# Designing a nanobody against a BON domain-containing protein

The target, a BON domain-containing protein from a Planctomycetales bacterium: MTTDHGLAHTLPLAPNGWAPPMIDSALCDSTGRIKLLLSESPIAEVRRVRVEQDGDQVFLQGRVRTFYAKQMAQETARRANCGLHIVNSVNVD

The starting nanobody, numbered sequentially along its chain: QVQLQESGGGLVQAGGSLRLSCKASGITVSRVLMTWYRQAPGKERELVALIFPEGRTVTVDSVKGRFTISRDNVQNTVYLEMNNLKPEDTAVYYCNALDRSRGKEYWGQGTQVTVSS

Modelled complex:
Amino acid sequence: MTTDHGLAHTLPLAPNGWAPPMIDSALCDSTGRIKLLLSESPIAEVRRVRVEQDGDQVFLQGRVRTFYAKQMAQETARRANCGLHIVNSVNVD
Amino acid sequence: QVQLQESGGGLVQAGGSLRLSCKASGITVSRVLMTWYRQAPGKERELVALIFPEGRTVTVDSVKGRFTISRDNVQNTVYLEMNNLKPEDTAVYYCNALDRSRGKEYWGQGTQVTVSS
Repeated sequence: MTTDHGLAHTLPLAPNGWAPPMIDSALCDSTGRIKLLLSESPIAEVRRVRVEQDGDQVFLQGRVRTFYAKQMAQETARRANCGLHIVNSVNVD
Repeated sequence: QVQLQESGGGLVQAGGSLRLSCKASGITVSRVLMTWYRQAPGKERELVALIFPEGRTVTVDSVKGRFTISRDNVQNTVYLEMNNLKPEDTAVYYCNALDRSRGKEYWGQGTQVTVSS
């Protein structure tokens, strides 16, 4: 039992020895999974998209040439996300 | 209620092999994103491999070619086959289930893997 929360019990946590309802959004590894999936994209521009978490938001950042690539970055992130709001800040040139 | 139970860890010599199991109940492993993580002493928890509901897998570069994630839908179990083990693979290995339809993640209690030189 480590890294319990600041205020709400749904916020932080470590996975070790987790029991219901110990897990909260701070223990979700959305950012780590999103980074991994983006890095494995068949689309080169998507592989370079950066991920930053700020509170309950995850920002996708970078530059791509097409709206398709921007959309694929968001779809990739959506598949690995739990509980965070995805903000797609990728610029299309 | 969802439960994940890891097993198959132990002490093994470098170059050896282990297969970890994550048996699930209360959730269907073929309908959620299943992930293996590990945490070595004094280090942050790190992602190792994951398997999507449709069966696509992703493995981190540091263990690619040595570790394989797989799934048995009849037994509702996810595996991590670890070959050519190295001392740096020593860690507690955790199973994780992400159920996007419920907006929840679930964790197992972990299984210790120790690789001796």

Every structure and outcome here is a computed prediction, not a laboratory measurement.

## E54Q + R56K + T59S

This variant is expected to weaken the complex. In the binder's CDR2, E54 forms a salt bridge with the target's R79, whereas neutral Q54 only grazes it. K56 sheds the like-charge encounter that R56 has with R79 but finds no steady partner, and position 59 stays peripheral. The lost bridge is a plausible cost, though the swaps are not tested separately.

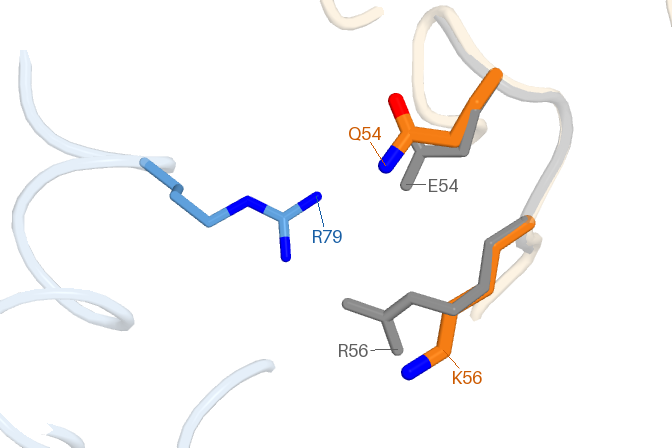
R56K and E54Q near the target's R79, with old side chains gray, new ones orange and target residues blue. Throughout, dashed lines are the polar contacts of just the one model drawn; the text follows the consensus of the predictions, so the two can differ.

## E54L + Y106Q

The predicted effect on binding is strongly detrimental. The variant cannot be placed reliably on the target. The binder's Y106, in CDR3, has no steady contact to lose, so suspicion falls on L54, which cannot pair with the charge of the target's R79.

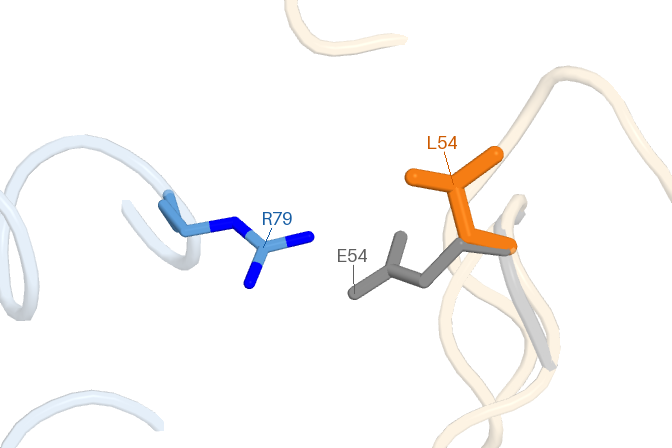
E54L near the target's R79, overlaid on the earlier design's pose.

## L98A

The predicted consequence of L98A is stronger binding. In CDR3, leucine rests against the target's A80 and C82, while alanine keeps only C82. However, the binder shifts: its L33 and L50 now meet the target's R33, and its R100 gains a hydrogen bond to the backbone of the target's N81. The smaller side chain may permit this reseating. This variant becomes the best design so far.

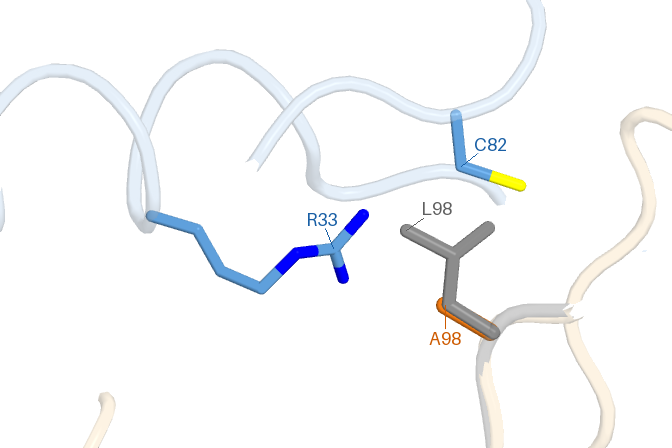
L98A with the target's R33 and C82.

## E54Y + G103S + K104M

With these swaps in place, the binder is predicted to underperform the best design so far. Y54 lies against the target's R79 and hydrogen-bonds to it, but supplies no opposite charge. In CDR3, S103 remains marginal and M104 reaches the target's P21. As the pose moves, the binder's E105 loses the target's C82 and its W107 loses the target's L27. The new contacts apparently do not repay the losses.

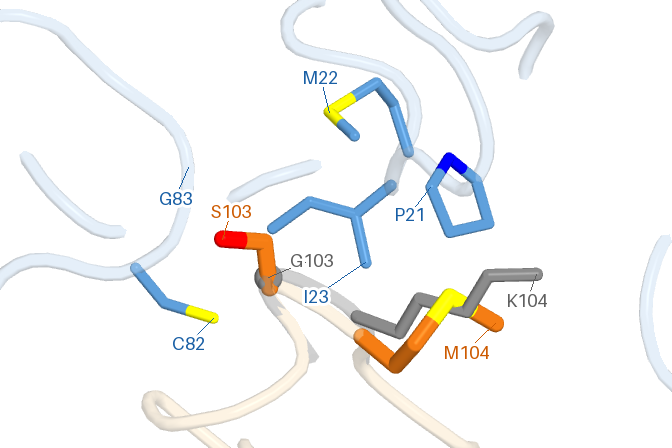
K104M and G103S near the target's P21, M22, I23, C82 and G83.

## F52L + T59L + A98L

Together, these swaps are expected to strengthen the complex. In CDR2, L52 keeps the target's L37 but gives up R79, and L59 only brushes the target's L36. The restored L98 again covers the target's A80 and C82.

In the shifted pose, the binder's L33 trades the target's R33 for A80, its L50 gains L36, and its R56 no longer crowds R79, although its R100 loses the bond to N81. Since alanine is favored at 98 in the earlier setting, the best residue there may depend on the other swaps. All three carry forward into the best design so far.

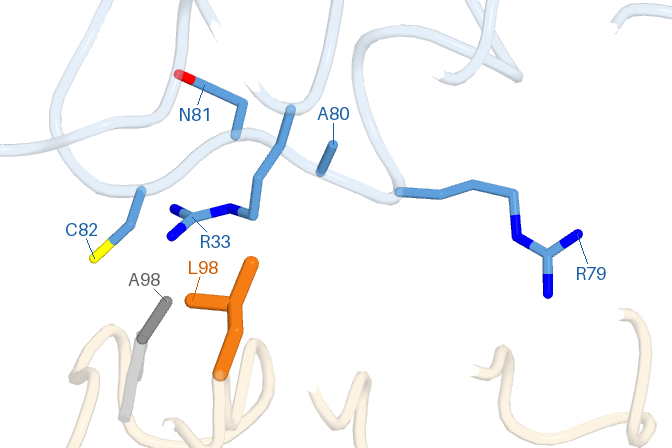
A98L with the target's R33, R79, A80, N81 and C82.

## L50M

The predicted effect of L50M on binding is roughly neutral. Methionine keeps this CDR2 position against the target's L36 and L37 and adds R33. The pose also moves, bringing the binder's R56 back near the like charge of the target's R79, which may offset the gain. L50 stays.

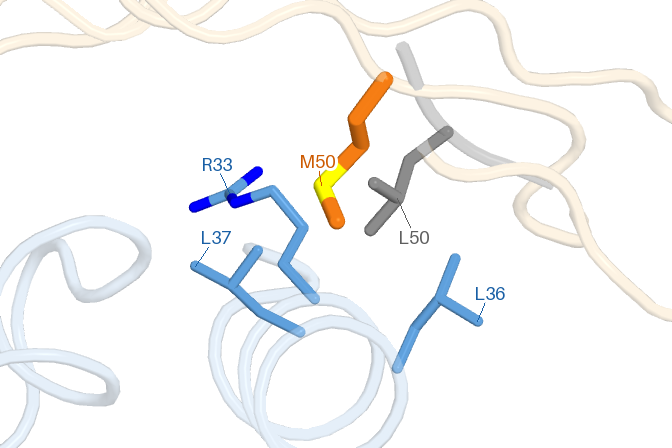
L50M with the target's R33, L36 and L37.

## E54S + R100M

The predicted consequence is much weaker binding. No dependable pose emerges. Serine removes the binder's salt bridge to the target's R79. Methionine replaces CDR3's R100, which lies along the target's R78 and R79 and hydrogen-bonds to the R78 backbone. Both swaps disturb the same basic patch, so neither can be blamed alone.

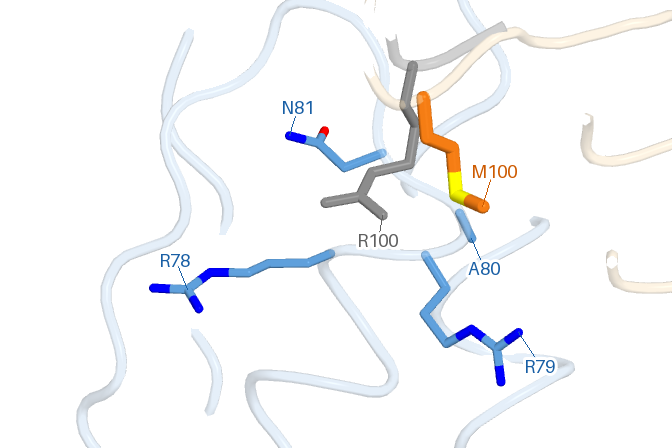
R100M near the target's R78, R79, A80 and N81, overlaid on the earlier design's pose.

## L52Y

With L52Y in place, the binder is predicted to fall far below the best design so far. Tyrosine keeps the target's L37 and adds R79, much like the original phenylalanine, and the pose shifts. These contacts do not explain so large a loss, though the added bulk or hydroxyl may fit poorly.

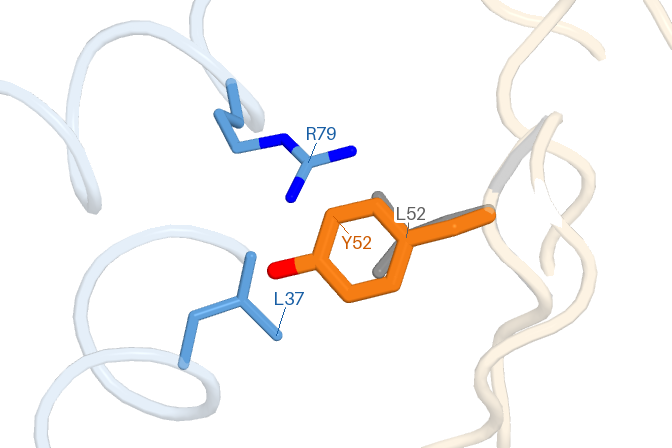
L52Y with the target's L37 and R79.

## R56D

R56D is expected to weaken the complex. The binder's R56 hydrogen-bonds to the backbone of the target's E40, and aspartate exchanges that bond for a salt bridge with R79. The binder's L33 gains the target's R33, but its R100 now sits near the like charge of the target's R78. An extra salt bridge need not help, perhaps because the backbone bond is the more useful anchor.

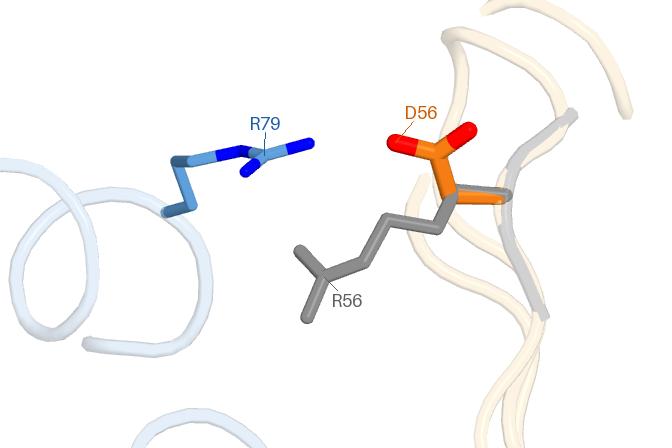
R56D with the target's R79.

## R56Y + V58N + E105Q

The predicted effect on binding is severely unfavorable. Y56 loses the backbone bond to the target's E40, while N58 puts a polar group against the target's L36 and E40. In CDR3, Q105 gives up the salt bridge with the target's R33, instead bonding to the L27 backbone and touching C28 and C82. The binder's D61 escapes the like charge of E40, but this probably cannot make up for the lost anchors.

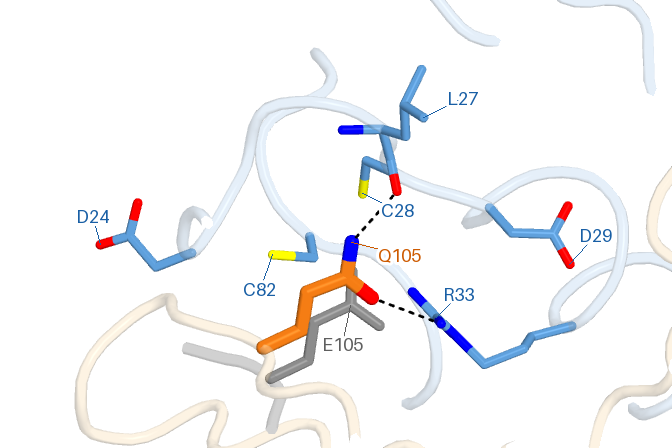
E105Q with the target's D24, L27, C28, D29, R33 and C82.

## K104V

The predicted consequence of K104V is preserved binding. Lysine and valine both only skim the target's C82, suggesting that this CDR3 position contributes little. K104 stays.

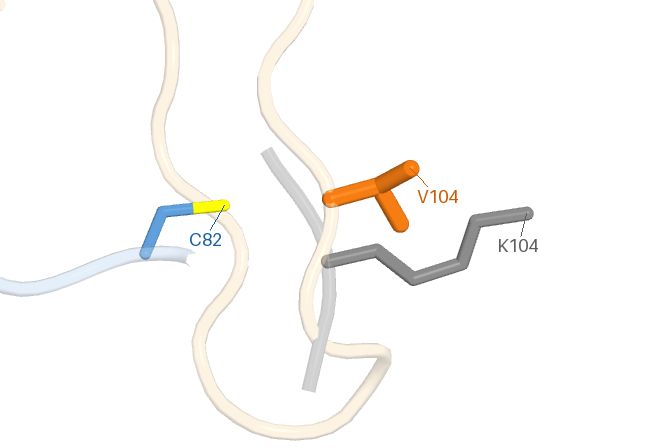
K104V near the target's C82.

## L50G + R56L

With this pair in place, the binder is predicted to trail the best design so far. Glycine has no side chain to cover the target's L36 and L37, and leucine's side chain cannot hydrogen-bond to the backbone of its E40. Neither position keeps a steady contact, and the pose shifts. Either loss could contribute.

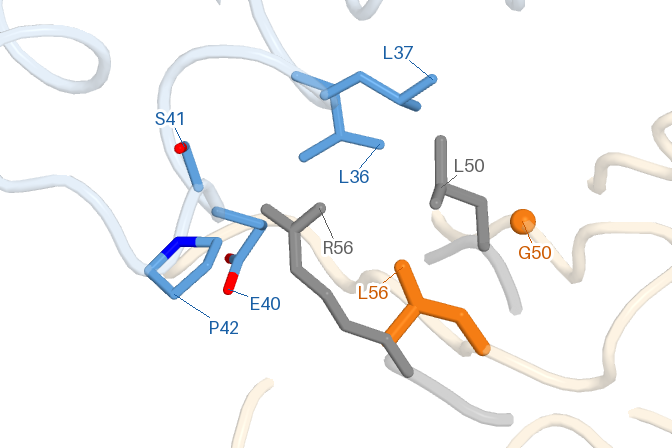
L50G and R56L near the target's L36, L37, E40, S41 and P42.

## L50V + L52T

These swaps are expected to loosen the complex. In an altered pose, V50 keeps the target's L37 but loses L36, and T52 hardly reaches L37. Both side chains are shorter than leucine, so they probably cover this hydrophobic face of the helix less well.

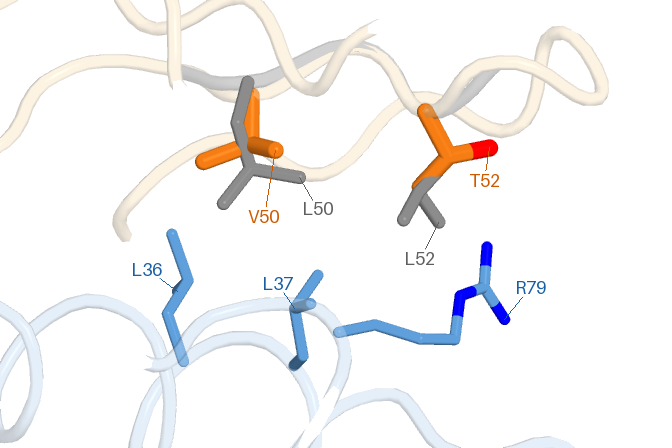
L50V and L52T near the target's L36, L37 and R79.

## T35Q + L98E + E105N

The predicted effect on binding is very damaging. The variant has no reliable placement. Q35 enlarges a CDR1 residue at the fringe of the target's R33, E98 brings charge to the largely nonpolar site at the target's A80 and C82, and N105 cannot form the salt bridge with R33. The last two seem the likelier causes.

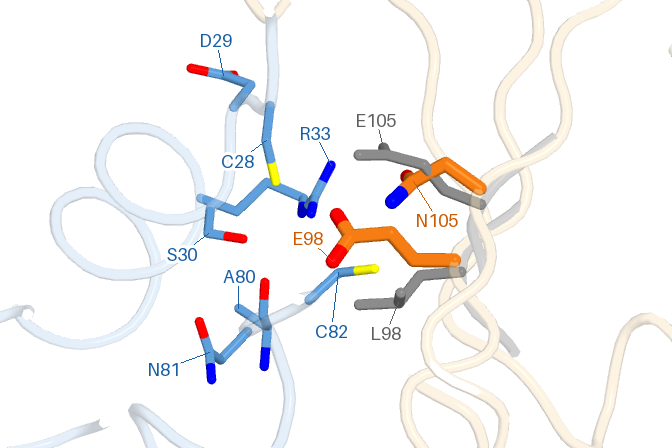
L98E and E105N near the target's C28, D29, S30, R33, A80, N81 and C82, overlaid on the earlier design's pose.

## L50V + E105R

The predicted consequence is a large loss of binding. Again the pose is unresolved. V50 shortens the side chain facing the target's L36 and L37, while R105 puts a positive charge where glutamate pairs with the target's R33. V50 still allows a pose when combined with T52, so the charge reversal is the stronger suspect.

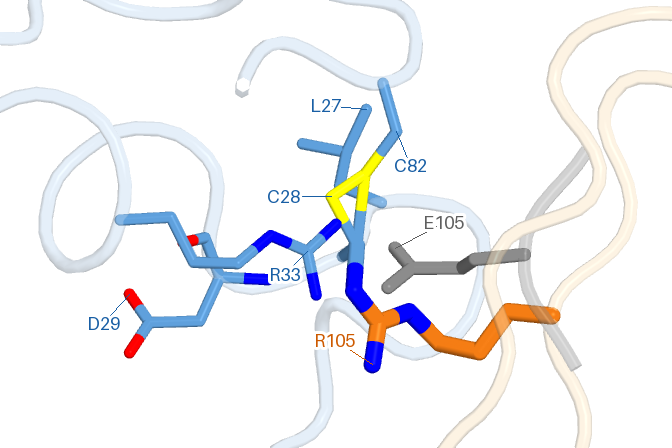
E105R near the target's L27, C28, D29, R33 and C82.

## L50I + R100F

With these swaps in place, the binder is predicted to outperform the best design so far. I50 holds the target's L36 and L37 and adds R33, while the binder's V58 also reaches L37. F100 gives up the target's R78, including the backbone bond, but stays against R79.

An aromatic ring suits an arginine neighbor, and this swap also removes positive charge from a basic patch. Either that or the fuller helix contact could explain the gain. Both swaps join the best design so far.

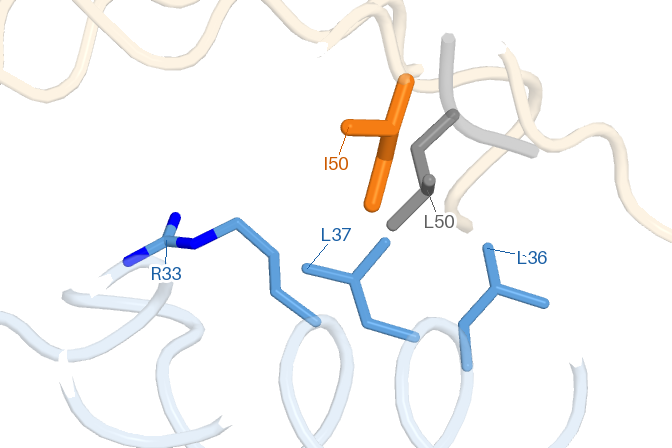
L50I with the target's R33, L36 and L37.

## I50W + F100Q

This pair is expected to weaken the complex sharply. No convincing pose is found. Tryptophan may be too large for the space by the target's R33, L36 and L37, and glutamine removes the ring that lies against its R79. Their separate effects are unknown.

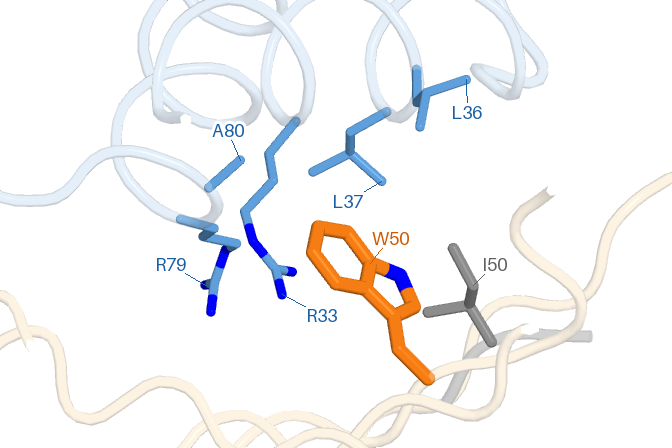
I50W near the target's R33, L36, L37, R79 and A80.

## L98K + G103N + K104N

The predicted effect on binding is heavily detrimental. The binder's position becomes uncertain. Its residues 103 and 104 make only glancing contact with the target's C82, whereas L98 sits against A80, N81 and C82. Burying a charge at 98 is a plausible problem, as with glutamate, although losing glycine at 103 could also strain the loop.

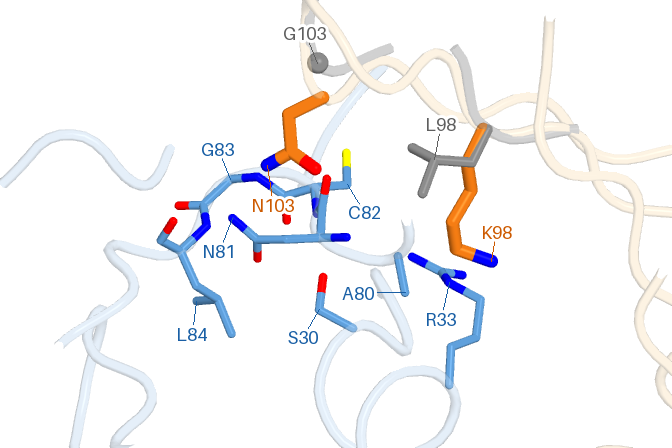
L98K and G103N near the target's S30, R33, A80, N81, C82, G83 and L84, overlaid on the earlier design's pose.

## L33V + I50V

The predicted consequence is far weaker binding. In the binder's CDR1, V33 loses the target's A80 and only grazes R79. V50 keeps the target's L37 but loses R33 and L36. Each swap removes just one carbon, yet together they appear to leave the interface underfilled.

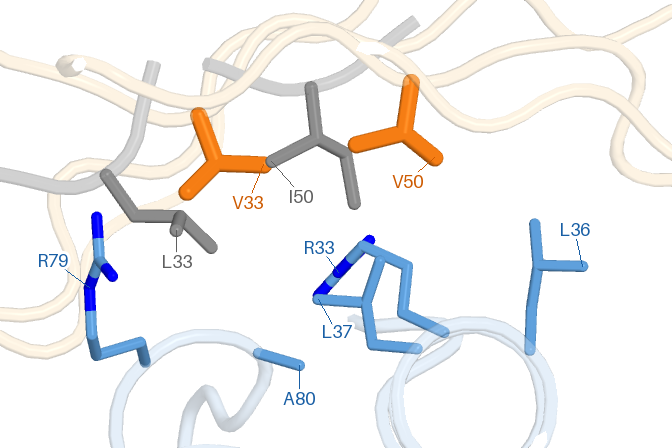
I50V and L33V near the target's R33, L36, L37, R79 and A80.

## The best design overall

The best design carries L50I + F52L + T59L + R100F, with position 98 back at its original leucine. It is predicted to bind far better than the start, and its interface is modelled with confidence.

Its sequence: QVQLQESGGGLVQAGGSLRLSCKASGITVSRVLMTWYRQAPGKERELVAIILPEGRTVLVDSVKGRFTISRDNVQNTVYLEMNNLKPEDTAVYYCNALDFSRGKEYWGQGTQVTVSS

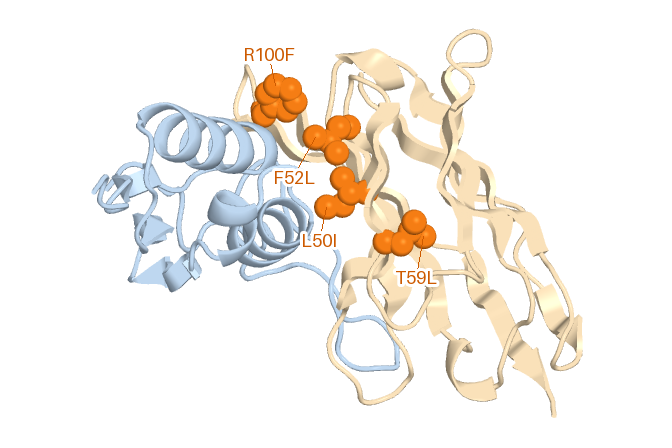
The final complex, with the target pale blue, the binder pale orange and side chains that differ from the start as orange spheres.

## What this target wants from a binder

The predictions favor medium-sized hydrophobic side chains over the target's R33, L36 and L37 helix face. The binder supplies I50, L52 and V58, supported by framework L47 and V60. At 50, leucine and methionine also serve, while variants with glycine, valine or tryptophan fare worse. Tyrosine at 52 is strongly disfavored.

Around the target's R79, A80 and C82, the predictions favor the binder's L33, F100 and an uncharged, nonpolar residue at 98.

They also favor keeping the polar anchors: binder E54 with target R79, binder E105 with target R33, and binder R56 with the backbone of target E40. Every variant replacing one of these scores worse, although only position 56 is tested alone. The framework adds Y37 bonding to the target's D29 and R33, K64 pairing with its E40, and contacts with its W18 and P21, none of them varied here.

The changes to avoid, on these predictions, are removing those anchors, placing a charge at 98, and shrinking or overfilling the hydrophobic contact at 50 and 52.